# A helical minibinder against a cupin domain

A tryptophan on a β-strand is the landmark of this site on the target, a cupin type-2 domain-containing protein. Around it lie nonpolar loop residues, the end of the target's chain and several charged side chains. Facing them is a 67-residue minibinder built from two helices. All structures here are predicted, and every verdict on binding is computed from them rather than measured.

The target's sequence: MIWMLIKSIDNCSYTQVMDKTNLCELLHPKNENIEIGCSLAHAILEPGKASLPHKLNKSVEVYYILEGEGKMHIDNESAPVKPGDAIYIPPGSSQWIENLGDDPLKFLCVVTPPWQENDEELCI

The starting binder's sequence: SRQQRRAALEARIASLLDQLEEIMNQLVANEPNLGSDEGRRREAELKTRGKSLMAQLKQARDQLNAA

This is the structural model for those sequences.
């Protein structure tokens, strides 16, 4: 019997979310019935894919790159990203990330306050 | 049935997202052309189509949430 709450990508269902990223939400207060100030998801972009430009109106988002290589876009700026990079995305900024490599791009998404559907909108 | 209506809305949402992805791909492909009048006109057309698709997506998601 384990008292710890442990969530694993091995046991979660990936869904394609509004920005076209395949995403598994690992920790969210609405899903886990826990008190937490953020949400945590694991995201995958296959080679040649990119997220659709979108923004969170109230929440900060942080990406942490686990595998693969890509190009991050925030508003009018862009930069290459690689494993070990952390990317700060302010509220209200347009964001999208693309996989320019030959391997899947995998990253964590931390959102604070916790992600909500009504906080997100596409911006093309 | 309710289940069939939900499945149809989910399929429409997926189709709208695929179309938005194509608009994005074309916007990226058009970036080198933005120095010309034709490139800027193409960008405006793509953005107008994108806004229309985003409105349709919002409507479809509102209908799914109400079902």
């Amino acid at each position: 019997m384990i008292w710890m709450l442990i969530k694993s990508i091995d046991n979660c269902s990936y869904t394609q979310v509004m920005d076209k990223t395949n995403l598994c939400e690992l920790l969210h207060p609405k899903n886990e019935n826990i008190e937490i100030g953020c949400s945590l998801a694991h995201a995958i972009l296959e080679p040649g894919k990119a997220s659709l430009p979108h923004k969170l109106n109230k929440s900060v988002e942080v990406y942490y790159i686990l595998e693969g290589e890509g190009k991050m876009h925030i508003d009018n700026e862009s930069a290459p990203v690689k494993p070990g990079d952390a990317i700060y995305i302010p509220p209200g900024s347009s964001q999208w990330i693309e996989n320019l490599g030959d391997d899947p791009l995998k990253f964590l998404c931390v959102v604070t306050p916790p992600w909500q559907e009504n906080d997100e909108e596409l911006c093309i | 049935s309710r289940q069939q209506r939900r499945a149809a809305l989910e399929a429409r949402i997926a189709s709208l997202l695929d179309q938005l992805e194509e608009i994005m791909n074309q916007l990226v492909a058009n970036e080198p052309n933005l120095g010309s009048d034709e490139g800027r006109r193409r960008e405006a057309e793509l953005k107008t189509r994108g806004k229309s698709l985003m409105a349709q997506l919002k409507q479809a998601r509102d209908q799914l949430n109400a079902a």

In the starting design, the binder's first helix sets L17 against the target's M18 and K20, L20 against I124, and M24 against P53 and W96. The binder's D18 and E21 form salt bridges with the target's K20, and E21 also pairs with its K49. From the second helix, M54 rests on the target's L122 and I124, while R61 lies against its M18 and forms a salt bridge with its E117.

Each variant is made from the best design so far, called the reference, and is compared with it.

## The target's C-terminal segment and the binder's N-terminal end

What is the likely effect of M54I, in the binder's second helix? A large gain in predicted binding. Methionine lies against the target's L122 and I124, and isoleucine keeps both while adding C123 between them. On the binder's first helix, L27 takes over from L20 in touching I124. Isoleucine is branched and less flexible than methionine, so it plausibly makes a snugger seat for this nonpolar stretch. The M54I variant becomes the reference.

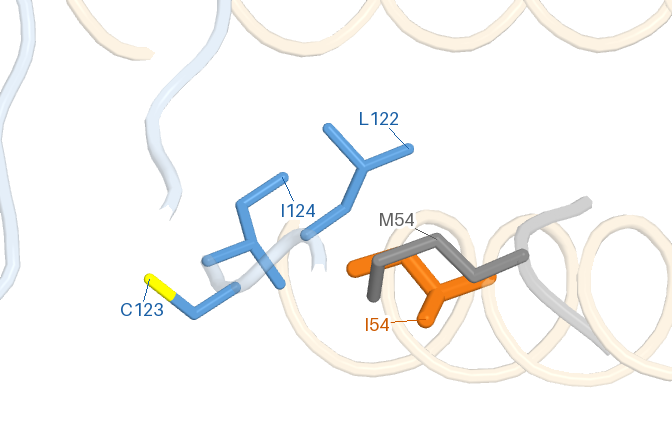
M54I beside the target's L122, C123 and I124, with the old side chain in gray, the new one in orange and the target's residues in blue. Here and below, any dashes link polar atoms that lie close in one sampled model; the text goes by what most predictions agree on, which may be fewer bonds.

After A8E, early in the first helix, does the binder attach better than before? No, it is predicted to attach about as before. Neither alanine nor glutamate makes a lasting contact with the target, so the new charge apparently has nothing there to act on. The mutation is not kept.

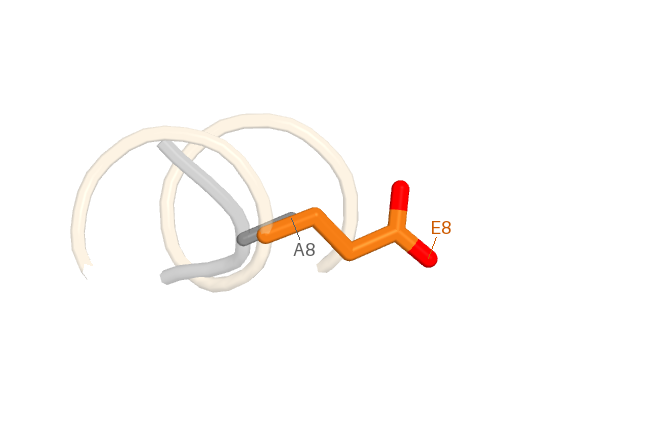
A8E on the binder, with no target residue near enough to be drawn.

## Around the target's M18, K20 and E117

Does R61W, in the second helix, leave binding better or worse than in the reference? Worse, by the prediction. In the reference, arginine leans on the target's M18. Tryptophan gives that up and only grazes E117, and the binder's L17 loses its own hold on M18. A broad, rigid ring seems a poor substitute for a slender, flexible chain with a positive tip. R61 stays.

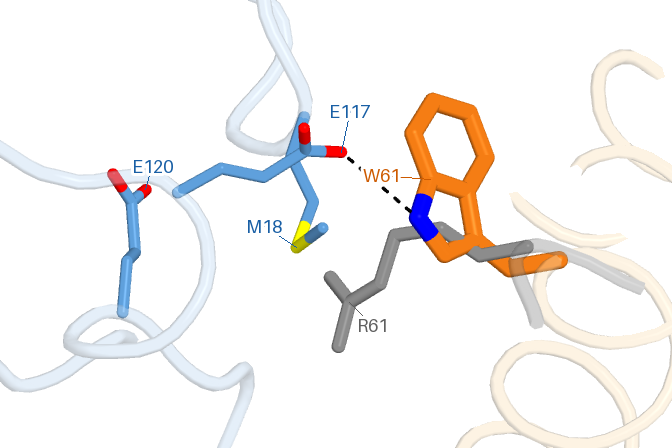
R61W with the target's M18, E117 and E120.

Would you expect K47V and R61L, both in the second helix, to push affinity up or down? Predicted affinity goes down, and a long way. Beforehand, the binder's K47 just brushes the target's I124, and R61 rests on M18. Afterwards the binder cannot be placed reliably, so there are no new contacts to read. Both mutations trade a long, positive side chain for a shorter nonpolar one, which may matter near the target's acidic residues, but their effects cannot be separated. Neither is kept.

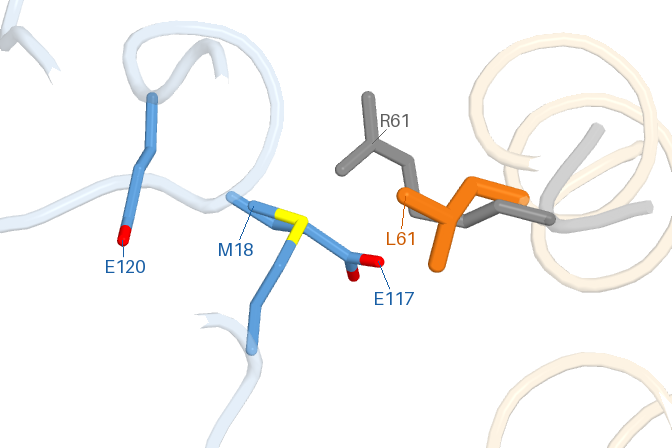
R61L with the target's M18, E117 and E120.

Does D18Y, in the first helix, raise, lower or preserve binding? It lowers predicted binding. Aspartate forms a salt bridge with the target's K20, whereas tyrosine finds no lasting partner. The bridge from the binder's E21 to the same lysine disappears too. The likely cost is the lost charge pairing, which a neutral ring cannot supply, and D18 remains.

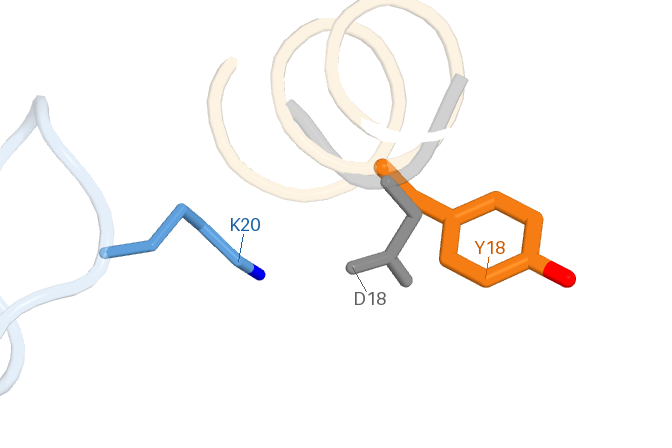
D18Y with the target's K20.

## The face from W96 across I124 to E117

How would V28R, further along the first helix, change the interaction? It likely wouldn't, as the computed outcome is about level. Arginine lies against the target's W96, as valine does, and adds a salt bridge to its E98. Elsewhere the binder's K51 gains contact with I124, while its M24 slips off W96. The gains and the loss may cancel, and an exposed salt bridge is often worth little because water already satisfies both charges. The reference keeps V28.

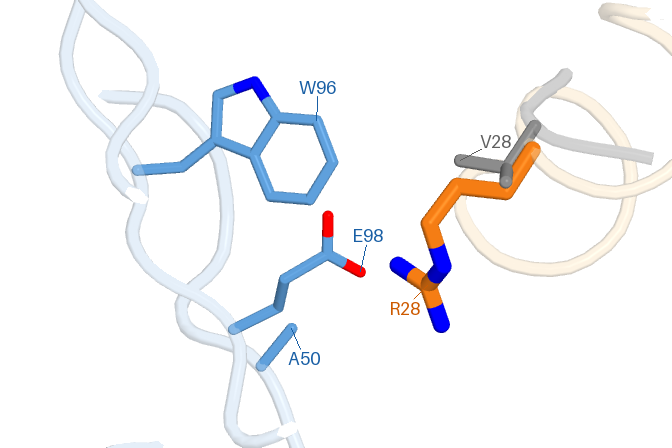
V28R with the target's A50, W96 and E98.

What is the likely effect of L20K and K47A, one in each binder helix? A large loss in predicted binding. In the reference, the binder's L20 sits against the target's L52, and K47 only skims I124. With both changed, the model finds no dependable placement for the binder. Putting a charge where leucine meets a nonpolar surface is the more obvious suspect, although neither mutation is tested alone. Both are dropped.

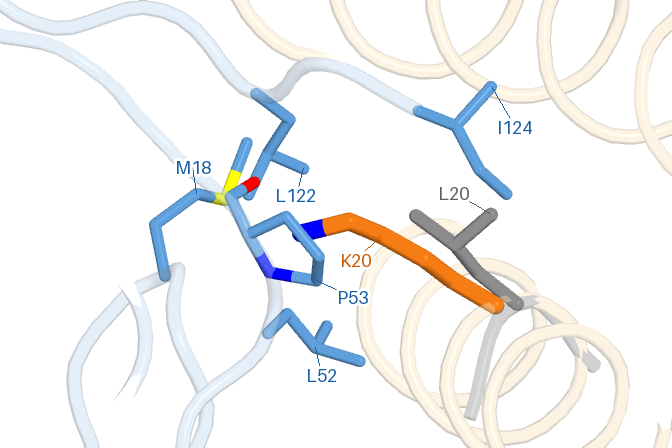
L20K, with the variant laid onto the earlier design's pose, among the target's M18, L52, P53, L122 and I124.

With R61H, does the binder attach better than before? No, it is expected to attach less well. Histidine keeps arginine's contact with the target's M18, and it also touches E117 and forms a hydrogen bond to it, so the contacts do not explain the loss. One possibility is that histidine, mostly uncharged at neutral pH, complements the nearby acidic residues less well. Arginine is retained.

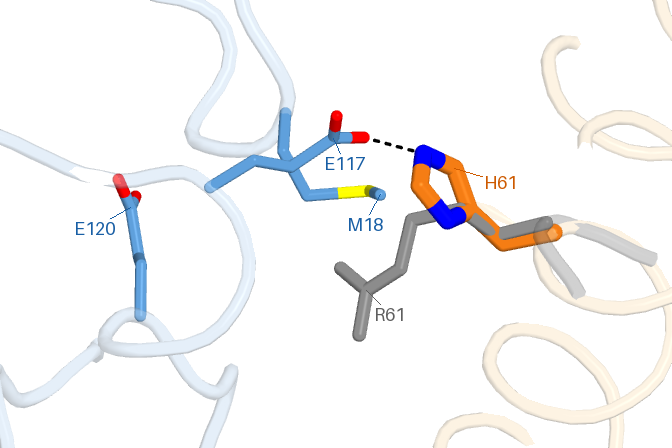
R61H with the target's M18, E117 and E120.

Do M24Q in the first helix and A67V at the binder's very end leave binding better or worse? Neither, since predicted binding looks about equal. Methionine covers the target's P53 and W96, while glutamine reaches only P53, and the binder's L57 picks up a contact with M18. Position 67 has no steady partner in either form. Methionine's contact with W96 may be worth little, or its loss may be offset. The reference is unchanged.

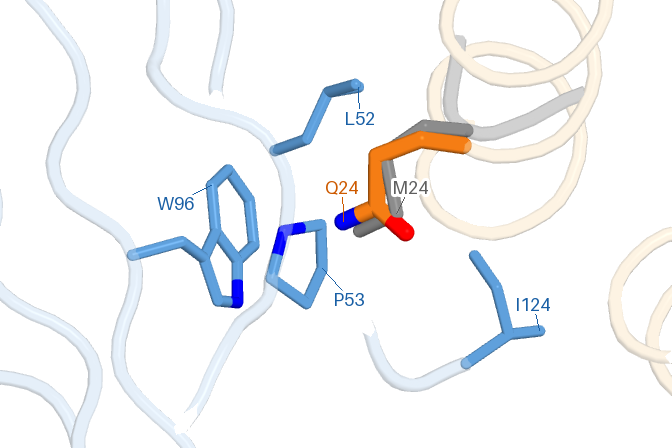
M24Q with the target's L52, P53, W96 and I124.

Does N65H, near the end of the second helix, push affinity up or down? In neither direction, the prediction suggests. Asparagine has no steady contact here, and histidine forms a hydrogen bond with the target's E117. Such a bond at the edge of an interface may do little more than replace one with water. The mutation is not carried forward.

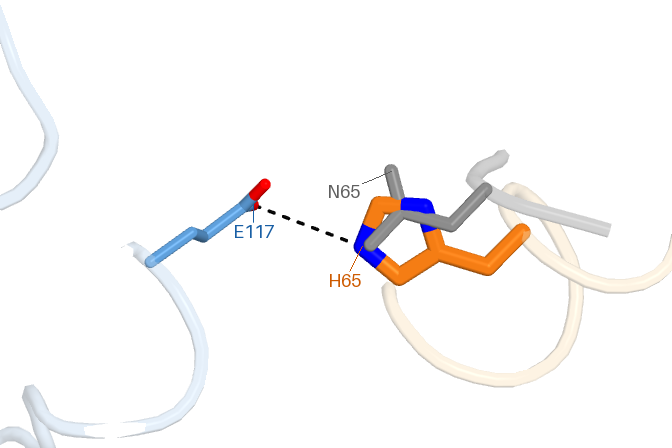
N65H with the target's E117.

Does R61Y raise, lower or preserve binding? It lowers predicted binding sharply. Where arginine rests on the target's M18, tyrosine lies against V17 and M18 and makes hydrogen bonds to the backbone of Q16, V17 and M18. The binder's L17 also gains contact with the target's K20. These added contacts do not account for the outcome. Like the other replacements at 61, tyrosine gives up arginine's dependable positive charge, which suggests that the charge matters. R61 stays.

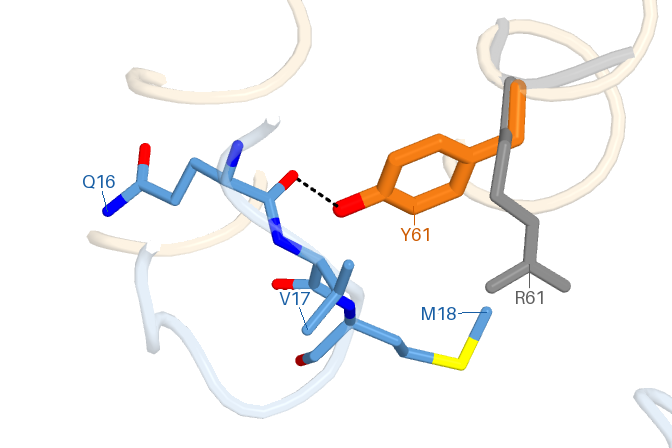
R61Y, with the old binder laid onto the new pose, beside the target's Q16, V17 and M18.

## P53, W96 and the neighbouring nonpolar surface

How would I23V and M24H, side by side in the first helix, change the interaction? They are predicted to strengthen it. The binder's I23 hardly reaches the target's I124, yet the smaller valine settles against it. Histidine at 24 meets the same P53 and W96 as methionine, now with a compact, flat ring of a kind that often sits well against proline and tryptophan. Either mutation, or both, could be responsible. The pair is carried forward with M54I as the new reference.

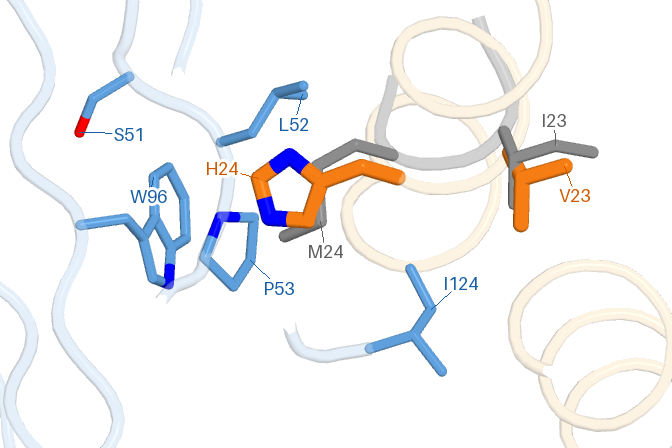
M24H and I23V with the target's S51, L52, P53, W96 and I124.

What is the likely effect of L57A, in the second helix? A gain in predicted binding. Leucine only brushes the target's L122, and alanine only brushes its M18, so the clearer changes lie elsewhere. The binder's L17 gains contact with the target's K20 and L52, and its N65 forms a hydrogen bond to E117, although its L20 lets go of L122. Removing bulk that does little packing may allow the helices to settle more comfortably on the target. L57A joins the reference.

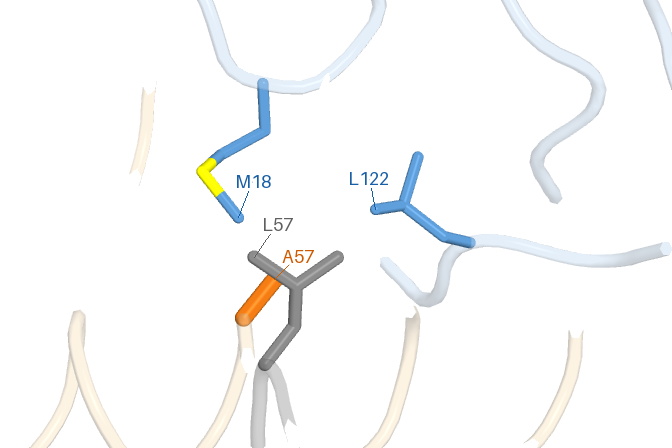
L57A with the target's M18 and L122.

After H24F, does the binder attach better than before? No, the model has it attaching less well. Phenylalanine touches the target's P53 and W96 just as histidine does, but the binder's V28 loses W96 and its L17 loses L52. The larger ring may keep its own contacts at the expense of others along the helix. H24 is retained.

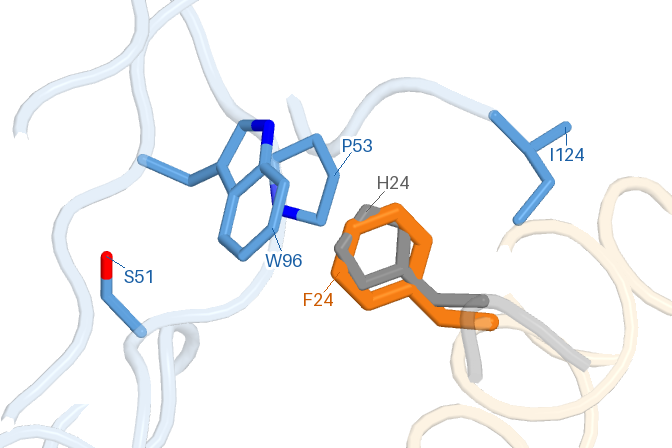
H24F with the target's S51, P53, W96 and I124.

Does V28R, made now with histidine at 24, leave binding better or worse than in the reference? Neither, as computed binding looks about equal. Arginine again keeps valine's contact with the target's W96 and adds a salt bridge to E98. The same outcome in two backgrounds suggests that this bridge brings little net benefit. V28 stays.

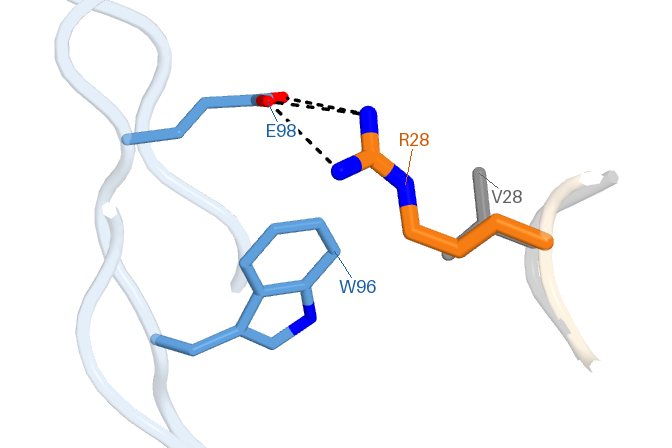
V28R with the target's W96 and E98.

Would you say H24Y pushes affinity up or down? Down, according to the prediction. Tyrosine keeps the target's P53 but leaves W96 for L52, C123 and I124, making a hydrogen bond to the backbone of C123. Meanwhile the binder's V28 loses W96 and its I54 loses C123. As with phenylalanine, a larger ring appears to disturb packing that is already in place. The mutation is set aside.

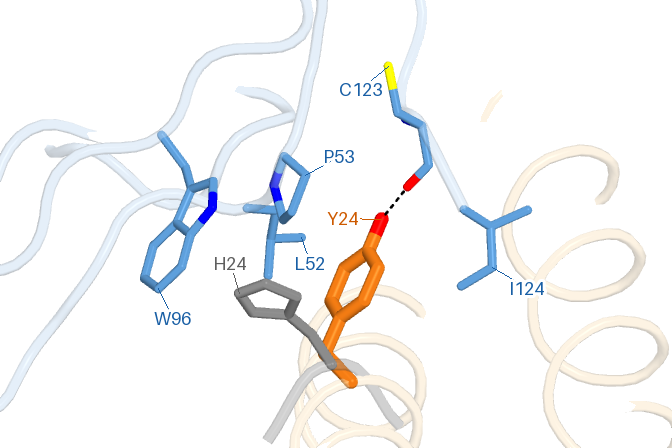
H24Y with the target's L52, P53, W96, C123 and I124.

## The first helix along M18, L52 and I124

Do L17V and L27A, both in the first helix, raise, lower or preserve binding? They lower modelled binding. The binder's L17 spans the target's M18, K20 and L52, whereas valine reaches only K20. Alanine at 27 loses leucine's contact with I124. The hydrogen bond from the binder's N65 to E117 also goes, though its L20 regains L122. Shorter side chains probably leave the nonpolar surface less well covered, but the share of each mutation is unknown. Both leucines stay.

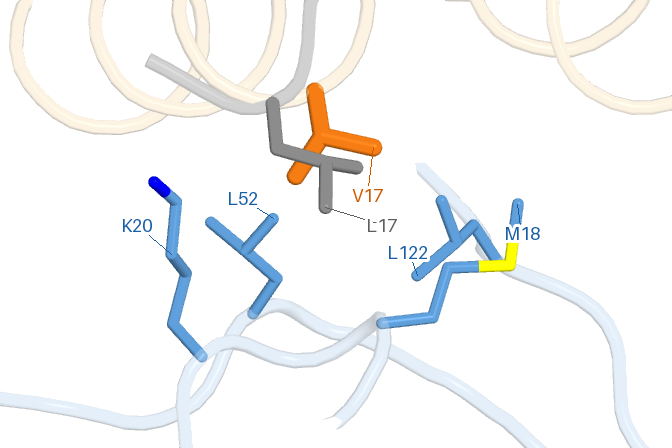
L17V with the target's M18, K20, L52 and L122.

How would H24V change the interaction? It is predicted to weaken it. Valine still touches the target's P53 but falls short of W96, which histidine reaches. Since a smaller side chain and larger rings all fare worse, histidine seems to offer a suitable size and shape, and its polarity may also help. The reference keeps H24.

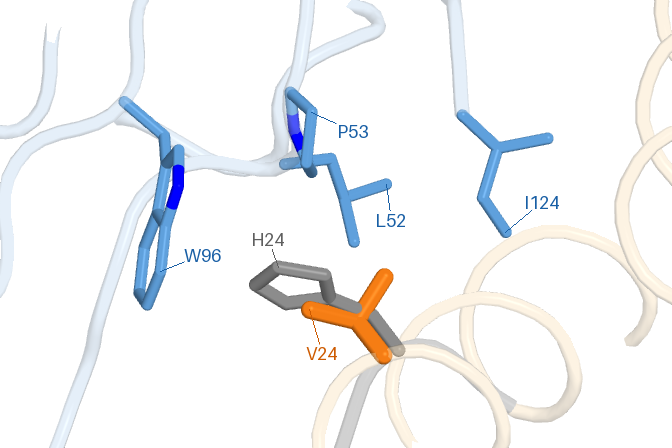
H24V with the target's L52, P53, W96 and I124.

What is the likely effect of L20I on the binder? No real change in predicted binding. Leucine lies against the target's L52 and I124, and isoleucine keeps only L52. The side chain remains nonpolar and equal in size, and other binder residues also cover I124, which may be why the swap is tolerated. It is not carried forward.

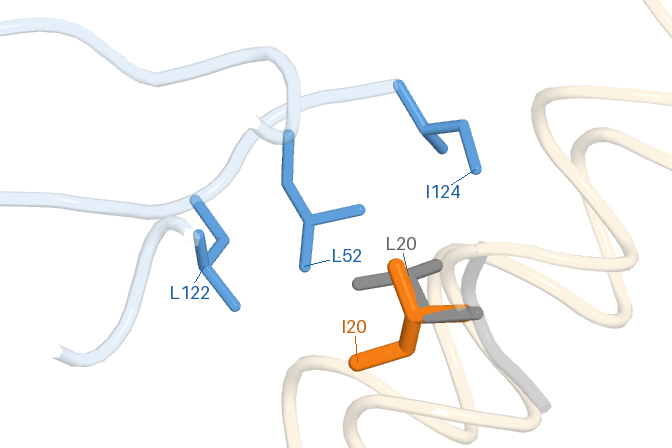
L20I with the target's L52, L122 and I124.

## The whole interface

The best design of the series carries I23V, M24H, M54I and L57A. Its predicted binding is far better than that of the starting design, and its interface is modelled with confidence.

Its sequence: SRQQRRAALEARIASLLDQLEEVHNQLVANEPNLGSDEGRRREAELKTRGKSLIAQAKQARDQLNAA

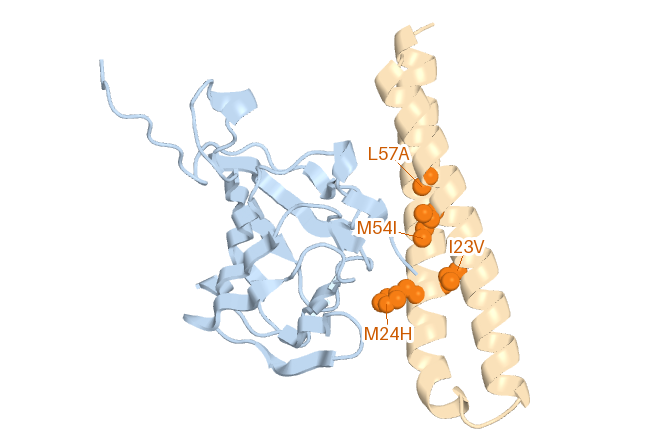
The whole final complex, with the target in pale blue, the binder in pale orange and the side chains that differ from the start as orange spheres.

What, then, does this target want from a binder? The predictions favor a closely fitted nonpolar centre. Isoleucine at binder position 54, against the target's L122, C123 and I124, gives the clearest gain. The binder's leucines at 17, 20 and 27 cover the target's M18, L52 and I124, with isoleucine tolerated at 20, and position 57 does better with alanine than with leucine. Against the target's P53 and W96, the favored residue is histidine at 24, accompanied by valine at 23, while valine and arginine serve about equally at 28.

Around that centre, the predictions favor complementary charges: the binder's acidic D18 and E21 beside the target's K20, and its R61 lying along M18 and pairing with E117. They disfavor replacing that arginine, trading D18 for tyrosine, or putting phenylalanine, tyrosine or valine at 24. On the evidence of paired mutations, they also argue against lysine at binder position 20 and against shortening 17 and 27 together. An extra salt bridge or hydrogen bond at the rim, from position 28 or 65, leaves predicted binding about where it was.